The target was a DUF4326 domain-containing protein.

Target sequence: MTTTKPRLLNARKVGRPNGPVYIGRPSEWGNPFEAGRDGTRDEVIDKFEEWFRSDPDRVARARRLLRGKDLLCWCAPKRCHGEVLLRIANEE

Starting antibody Fv, with the heavy chain (HC) and light chain (LC) each numbered sequentially: VH: QVQLVQSGAEVKKPGASVKVSCKASGYTFTDYSLNWMRQAPGQGLEWMGWINPRHRFPTYADKFQGRVTFTLDTSISTAYMELSRLRSDDTAVYYCAREDLIGNIPIPINIWGQGTLVTVSS VL: DVVMTQSPLSLPVTLGQPASISCRSSQSLVDDDGYTFLHWYLQKPGQSPQLLIYEISNRLSGVPDRFSGSGSGTDFTLKISRVEAEDVGVYYCMQDNGYRGTFGQGTKLEIK

Modelled complex:
Amino acid sequence: MTTTKPRLLNARKVGRPNGPVYIGRPSEWGNPFEAGRDGTRDEVIDKFEEWFRSDPDRVARARRLLRGKDLLCWCAPKRCHGEVLLRIANEE
Amino acid sequence: QVQLVQSGAEVKKPGASVKVSCKASGYTFTDYSLNWMRQAPGQGLEWMGWINPRHRFPTYADKFQGRVTFTLDTSISTAYMELSRLRSDDTAVYYCAREDLIGNIPIPINIWGQGTLVTVSS
Amino acid sequence: DVVMTQSPLSLPVTLGQPASISCRSSQSLVDDDGYTFLHWYLQKPGQSPQLLIYEISNRLSGVPDRFSGSGSGTDFTLKISRVEAEDVGVYYCMQDNGYRGTFGQGTKLEIK
């Protein structure tokens, strides 16, 4: 069996399969920064990354729970906070 | 079974504050967000905001920004809503509520506390 | 803030007849990411609100199939094909964009 790199999936395209971890709001993995109110789409993703990485316990939890797992959102393939979570969970 | 149990009714004077508690049971408290709503007598529902217990990042509806504070005590699986500088038109039943699930994906608010009547009168 | 406007606010209906409730939003509920959802709640007399329909048209388990939801953009409709006595209460539409929720004013359904 070949190991498949974890992916960011869109629930509108793949439905709600078991296995992938849902990362949208209101789950703990959702982006708390609101586009429009807290910045542009790109700015709120950058704010999300900075905020997420600022707490080592948040990063450790993401590595424990999300590493190696596909993530499920509403926004892929558009840039979104799910790309940040994939990096944080799977980096060394 | 999942349950949200709120504190009892309160009577307050204008200018005071009230703190309503919402104790959760039957699930892992930090896995779900909590929303707060209110309903004045004979009126419709108002959404006040929500908080994520894991990261404690509150969002407040604009109408209540500056007067409402959401807090948590995760050691007793309890959320709190405090509303300050009370006015007579803050008289309402206050609810906490949680999202539900289909599979591993949240669906909208469907698990409600029993409500807490707050009466503001001079 | 997104404003949700329901009509009618009072809806007397003869048992067995259809009912229709309209909900309009001040801005489109379908964004570029497609994540803005419209839901319908029923609050029966003396009870907390209960979810009937989520994401425009999906009935929650246990909700009778006489309830249906439809709509897009800014205009949404809840229909009851044949009203029964247990359907009495106040119906709310709610939008939830994942950040902030907004309820409509409510529609009181009564048997006349």

All structures and binding changes described here were predicted by computation, and none was measured.

## Design 1: HC 52

Changing HC asparagine 52 to methionine gave a better predicted binder than the start. In CDR-H2, Asn52 had hydrogen-bonded to the backbone of target Ser27, whereas Met52 lay against target Glu28. A flexible, nonpolar side chain apparently gained more from covering this surface than the hydrogen bond had supplied. This design became the running best.

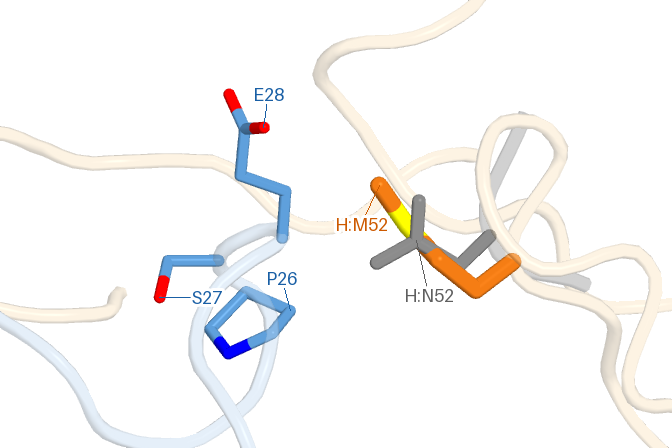
HC asparagine 52 to methionine, with the old side chain in gray, the new one in orange and target Pro26, Ser27 and Glu28 in blue. Here and below, any dashes link polar atoms that lie close in one sampled model; some don't hold up in repeat predictions, and the text doesn't count them.

## Design 2: HC 54 and LC 99

HC arginine 54 to aspartate, together with LC tyrosine 99 to valine, made a far poorer predicted binder than the running best. HC Arg54 had formed a salt bridge with target Glu28 and rested against target Arg61 despite their like charges. LC Tyr99 had covered target Arg25, Phe33 and Glu34 and hydrogen-bonded to the backbone of Asn31 and Phe33.

The variant could not be placed reliably, so its contacts were unknown. Aspartate may have repelled target Glu28, and valine probably lacked the reach of the aromatic ring. Neither substitution was kept.

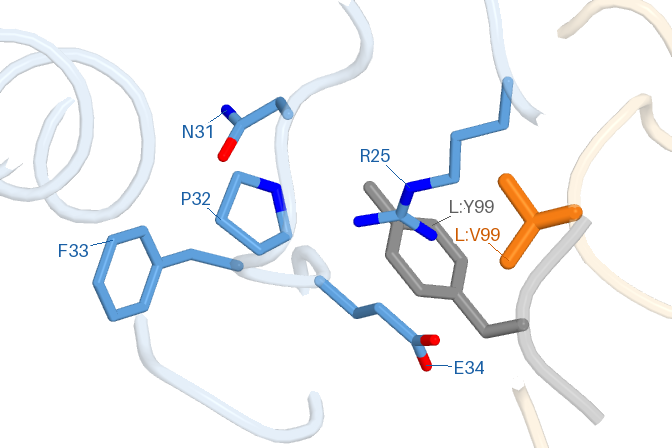
LC tyrosine 99 to valine, with target Arg25, Asn31, Phe33 and Glu34.

## Design 3: HC 54 and HC 105

With HC arginine 54 to serine and HC isoleucine 105 to valine, the Fv was a much poorer predicted binder, and the running best stood. HC Ser54 only grazed target Glu28, with no salt bridge, and neighbouring HC His55 lost its hydrogen bond to that residue's backbone. In CDR-H3, Val105 retained isoleucine's contact with target Arg16 and also met target Tyr22. The losses therefore pointed toward the serine, although it was not tested alone.

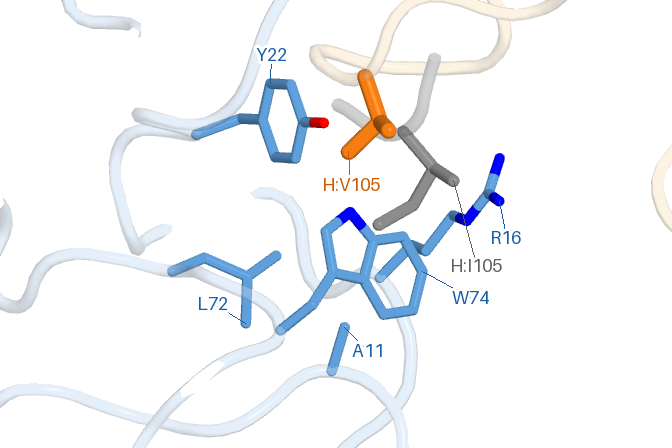
HC isoleucine 105 to valine, with target Arg16, Tyr22, Leu72 and Trp74.

## Design 4: HC 101 and HC 102

Pairing HC leucine 101 to phenylalanine with HC isoleucine 102 to valine produced a comparable predicted binder, which was not carried forward. In CDR-H3, Leu101 had leaned on target Pro26, but Phe101 found no lasting partner. Val102 brushed target Arg16, where isoleucine had made no regular contact, and HC His55 gained contact with target Arg58. These small shifts either cancelled out or mattered little.

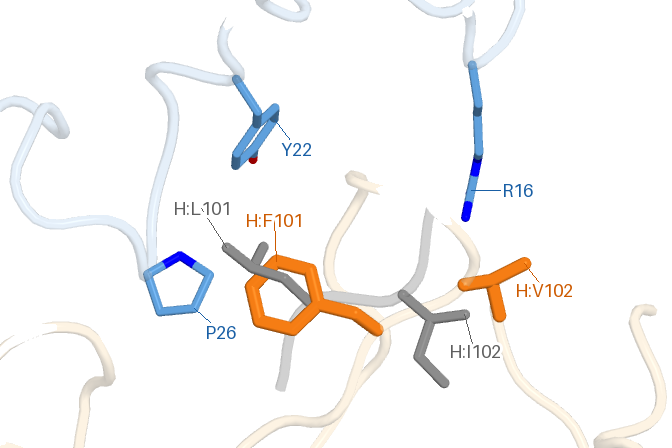
HC leucine 101 to phenylalanine and isoleucine 102 to valine, with target Arg16, Tyr22 and Pro26.

## Design 5: LC 33 and LC 98

LC aspartate 33 to phenylalanine was combined with LC glycine 98 to aspartate. The result was a far poorer predicted binder and was dropped. In CDR-L1, Asp33 had formed a salt bridge with target Arg41 and sat against target Trp74 and Cys75. In CDR-L3, the backbone of Gly98 had hydrogen-bonded to target Arg25.

No dependable binding arrangement emerged for the variant. Phenylalanine could not have preserved the salt bridge, and a side chain at LC 98 may have crowded or reshaped the loop, but the two effects could not be separated.

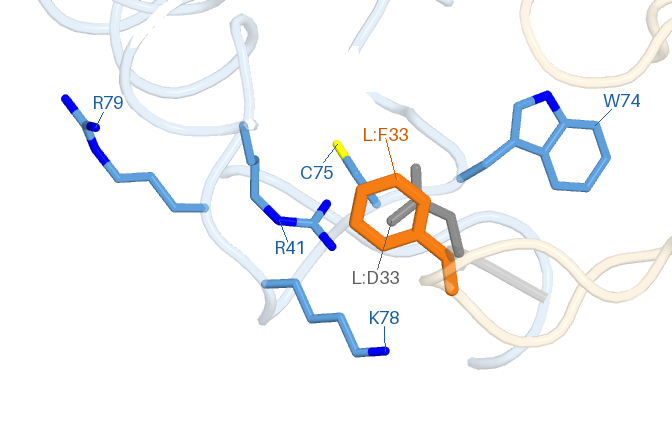
LC aspartate 33 to phenylalanine, with target Arg41, Trp74, Cys75 and Lys78.

## Design 6: HC 102

On its own, HC isoleucine 102 to valine yielded neither a better nor a poorer predicted binder. Neither side chain engaged the target consistently, which may explain why removing a methyl group mattered so little. A salt bridge appeared between LC Asp32 and target Lys78 without evident benefit, and the running best kept its isoleucine.

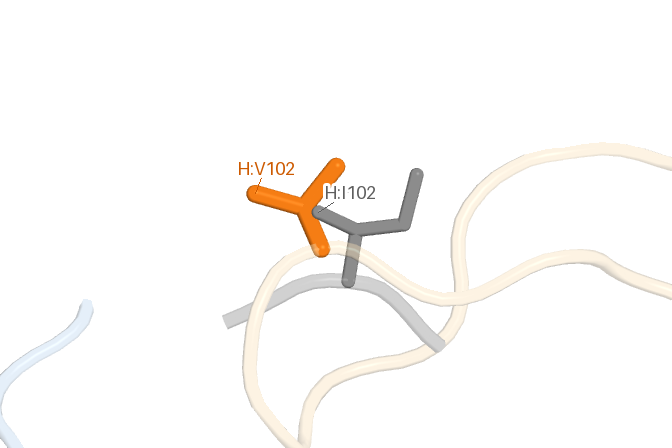
HC isoleucine 102 to valine, with no target residue near enough to draw.

## Design 7: LC 54

The framework substitution LC tyrosine 54 to glutamine gave about as good a predicted binder as the running best, which stayed in place. Both side chains only skimmed target Arg16, suggesting that the aromatic ring contributed little at this edge. Elsewhere, HC Ile105 picked up a contact with target Leu72.

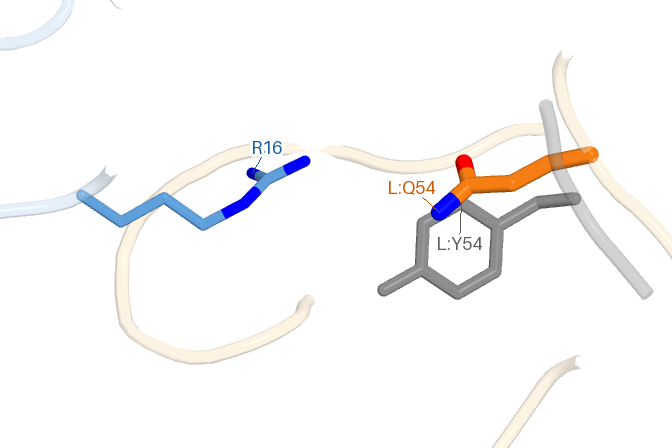
LC tyrosine 54 to glutamine, with target Arg16.

## Design 8: HC 103 and HC 105

HC glycine 103 to glutamine and HC isoleucine 105 to glutamate together made a roughly equivalent predicted binder, and neither was retained. Gly103 had lacked a persistent contact, while Gln103 just reached target Arg16. Ile105 had rested against that arginine, but Glu105 touched it only lightly. Opposite charges might have been expected to pair here, yet no salt bridge formed in the model.

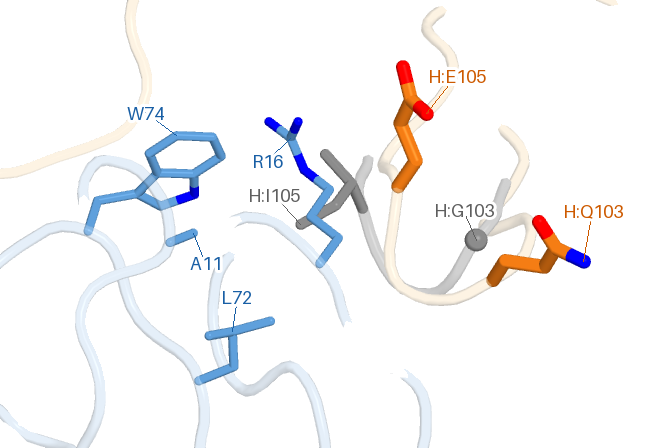
HC glycine 103 to glutamine and isoleucine 105 to glutamate, with target Ala11, Arg16, Leu72 and Trp74.

## Design 9: LC 97

Changing LC asparagine 97 to arginine left the Fv a much poorer predicted binder. Asn97 had made only glancing contact with target Glu34, and Arg97 formed a salt bridge to it. However, LC Arg100 lost its own bridge to that glutamate, LC Tyr99 no longer lay against it, and LC Asp1 lost its bridge to target Arg37.

The new arginine seemed to compete for a partner that CDR-L3 already held, disrupting more than it added. The running best kept asparagine.

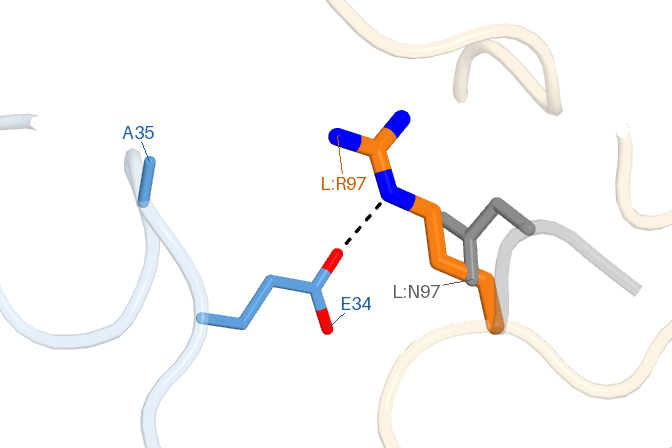
LC asparagine 97 to arginine, with target Glu34 and Ala35.

## Design 10: HC 30

HC threonine 30 to leucine produced a better predicted binder and joined HC Met52 in the running best. Neither residue at this CDR-H1 position made sustained contact with the target, although HC His55 now settled against target Arg58. An indirect effect on the neighbouring CDR-H2 loop was possible, but the same contact had appeared in design 4 without a net gain, so the contacts did not fully explain the result.

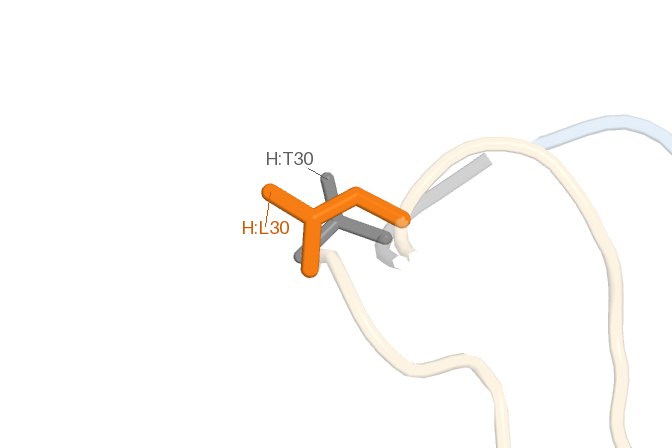
HC threonine 30 to leucine, with no target residue close enough to show.

## Design 11: HC 53 and LC 30

When HC proline 53 to threonine accompanied LC valine 30 to leucine, the design was a better predicted binder, and both substitutions entered the running best. Neither position held a regular target contact before or after, but the CDR-L1 contacts shifted. LC Asp33 moved from target Trp74 and Cys75 to lie along Lys78, LC Phe37 met target Trp74, and the backbone of LC Gly34 hydrogen-bonded to target Arg12. LC Asp32 gave up its backbone hydrogen bond to target Lys78.

LC Leu30 may have reseated its loop, but neither substitution was isolated, so the gain belonged to the pair.

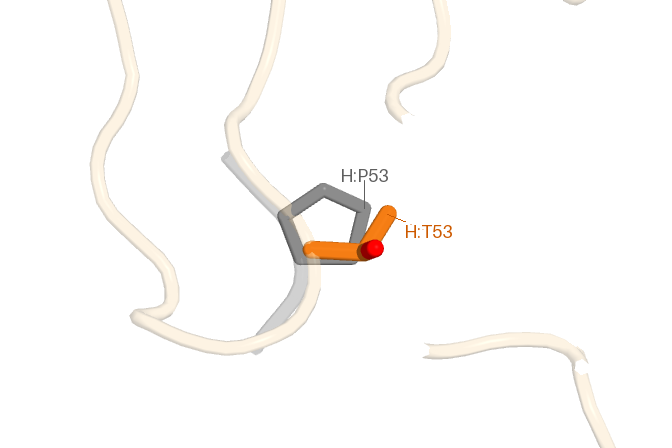
HC proline 53 to threonine, with no target residue within drawing range.

## Design 12: HC 54 and HC 107

HC arginine 54 to glutamate plus HC isoleucine 107 to aspartate gave a far poorer predicted binder, which was set aside. HC Glu54 formed a salt bridge with target Arg61, replacing a like-charge pairing, but the bridge to target Glu28 was gone. HC Ile107 had grazed target Arg16, and Asp107 grazed both Arg16 and Pro26. HC Asn104 also lost its hydrogen bond to the backbone of target Pro17, and LC Asp33 no longer lay along target Lys78.

Pairing with target Arg61 may have been a poor trade for Glu28, though a new charge within CDR-H3 could also have been costly.

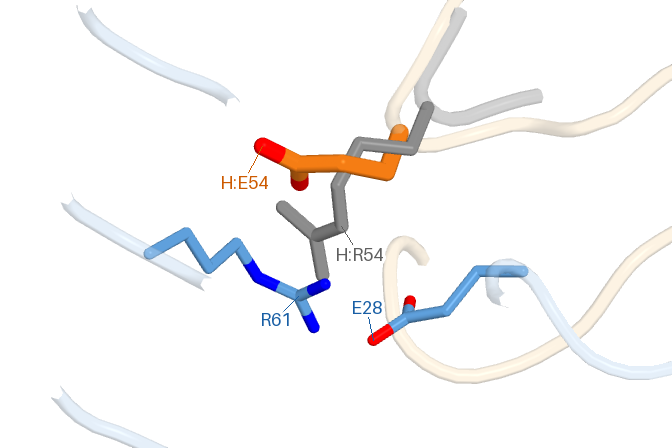
HC arginine 54 to glutamate, with target Glu28 and Arg61.

## Design 13: HC 52 and LC 29

Returning HC methionine 52 to asparagine while changing LC leucine 29 to tyrosine resulted in a poorer predicted binder, so the running best was unchanged. HC Met52 had covered target Glu28 and Pro32, whereas Asn52 hydrogen-bonded to the backbone of target Pro26. HC His55 lost its bond to the target Glu28 backbone, and HC Asp31 lost both its salt bridge to target Arg61 and its unfavourable proximity to Glu28.

LC 29 had no lasting target contact in either form, though LC Asp32 gained a bridge to target Lys78 and LC Tyr99 a hydrogen bond to the target Asn31 backbone. Taken with design 1, this suggested that losing methionine was the likelier cause.

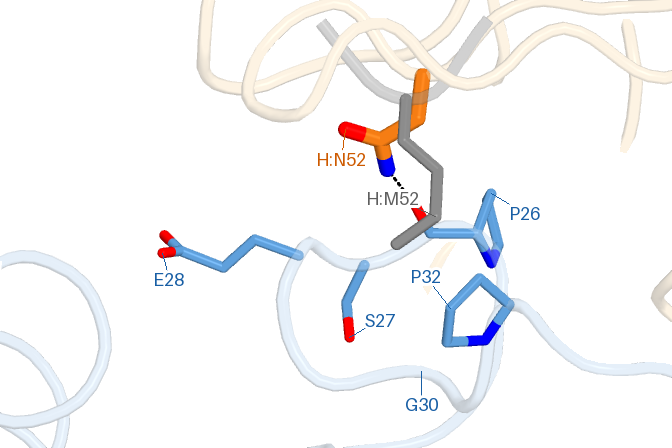
HC methionine 52 to asparagine, with target Pro26, Ser27, Glu28 and Pro32.

## Design 14: HC 34

After HC leucine 34 to isoleucine, the Fv was a similar predicted binder to the running best, and leucine stayed. Neither isomer at this CDR-H1 position maintained contact with the target. HC Asn104 lost its hydrogen bond to the target Pro17 backbone and LC Asp33 its salt bridge to target Arg41, suggesting that neither interaction was essential here.

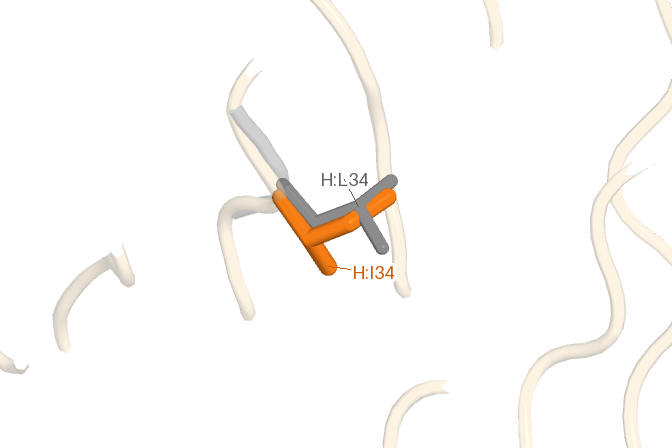
HC leucine 34 to isoleucine, with no target residue near enough to appear.

## Design 15: HC 55 and HC 57

HC histidine 55 to aspartate and HC phenylalanine 57 to leucine made a much poorer predicted binder and were not kept. His55 had hydrogen-bonded to the target Glu28 backbone while nestling against target Glu28, Trp51 and Arg58. The aspartate still met Trp51 and formed a salt bridge with Arg58, but it lost the hydrogen bond and sat near the target's own Asp55.

HC Leu57 preserved phenylalanine's contacts with target Pro32 and Trp51 but missed Phe33. Close contact also lapsed between HC Met52 and target Glu28, HC Ile105 and target Tyr22, and LC Asp33 and target Lys78. Both lost ring surface and charge repulsion may have contributed.

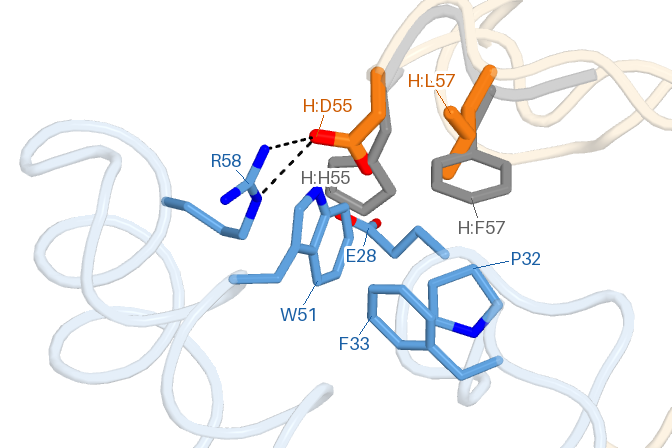
HC histidine 55 to aspartate and phenylalanine 57 to leucine, with target Glu28, Pro32, Phe33, Trp51 and Arg58.

## What the predictions favored

Design 11 was the best overall and a far better predicted binder than the start, with a confidently modelled interface. It carried HC threonine 30 to leucine, HC asparagine 52 to methionine, HC proline 53 to threonine and LC valine 30 to leucine.

Final sequence: VH: QVQLVQSGAEVKKPGASVKVSCKASGYTFLDYSLNWMRQAPGQGLEWMGWIMTRHRFPTYADKFQGRVTFTLDTSISTAYMELSRLRSDDTAVYYCAREDLIGNIPIPINIWGQGTLVTVSS VL: DVVMTQSPLSLPVTLGQPASISCRSSQSLLDDDGYTFLHWYLQKPGQSPQLLIYEISNRLSGVPDRFSGSGSGTDFTLKISRVEAEDVGVYYCMQDNGYRGTFGQGTKLEIK

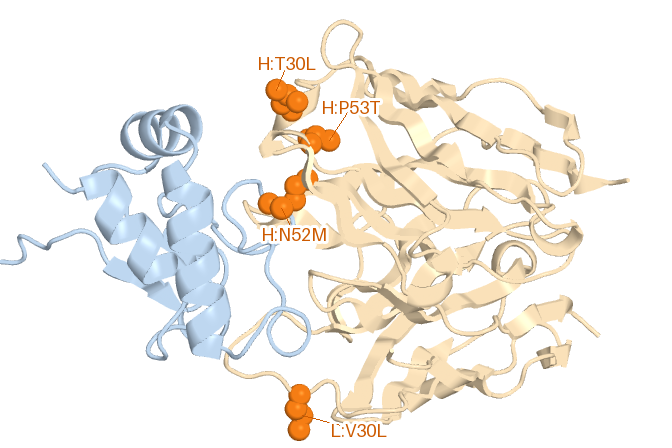
The whole final complex, with the target in pale blue, the binder in pale orange and side chains that differ from the start as orange spheres.

In CDR-H2, the predictions favored nonpolar methionine at HC 52 over target Glu28 and Pro32, arginine at HC 54 to pair with Glu28, and the rings of HC His55 and Phe57 around target Trp51. In the light chain, they favored aromatic LC Tyr99 across target Arg25, Phe33 and Glu34, glycine at LC 98, positive LC Arg100 opposite target Glu34, and acidic LC Asp33 near target Arg41 and Lys78. Apart from HC 52, these preferences were inferred from paired substitutions or contacts. LC Tyr35 and Phe37 against target Trp74, and HC Ile105 and Pro106 against target Tyr22, supplied further nonpolar contact.

The models also favored leucine at HC 30 and the HC Thr53 and LC Leu30 pair, all outside direct contact. The substitutions tried at HC 34, HC 101 to 103 and LC 54 made little difference. The changes to avoid were those that stripped HC Arg54 or the central rings, or added a rival positive charge at LC 97. New salt bridges did not rescue predicted binding when established contacts were lost alongside them.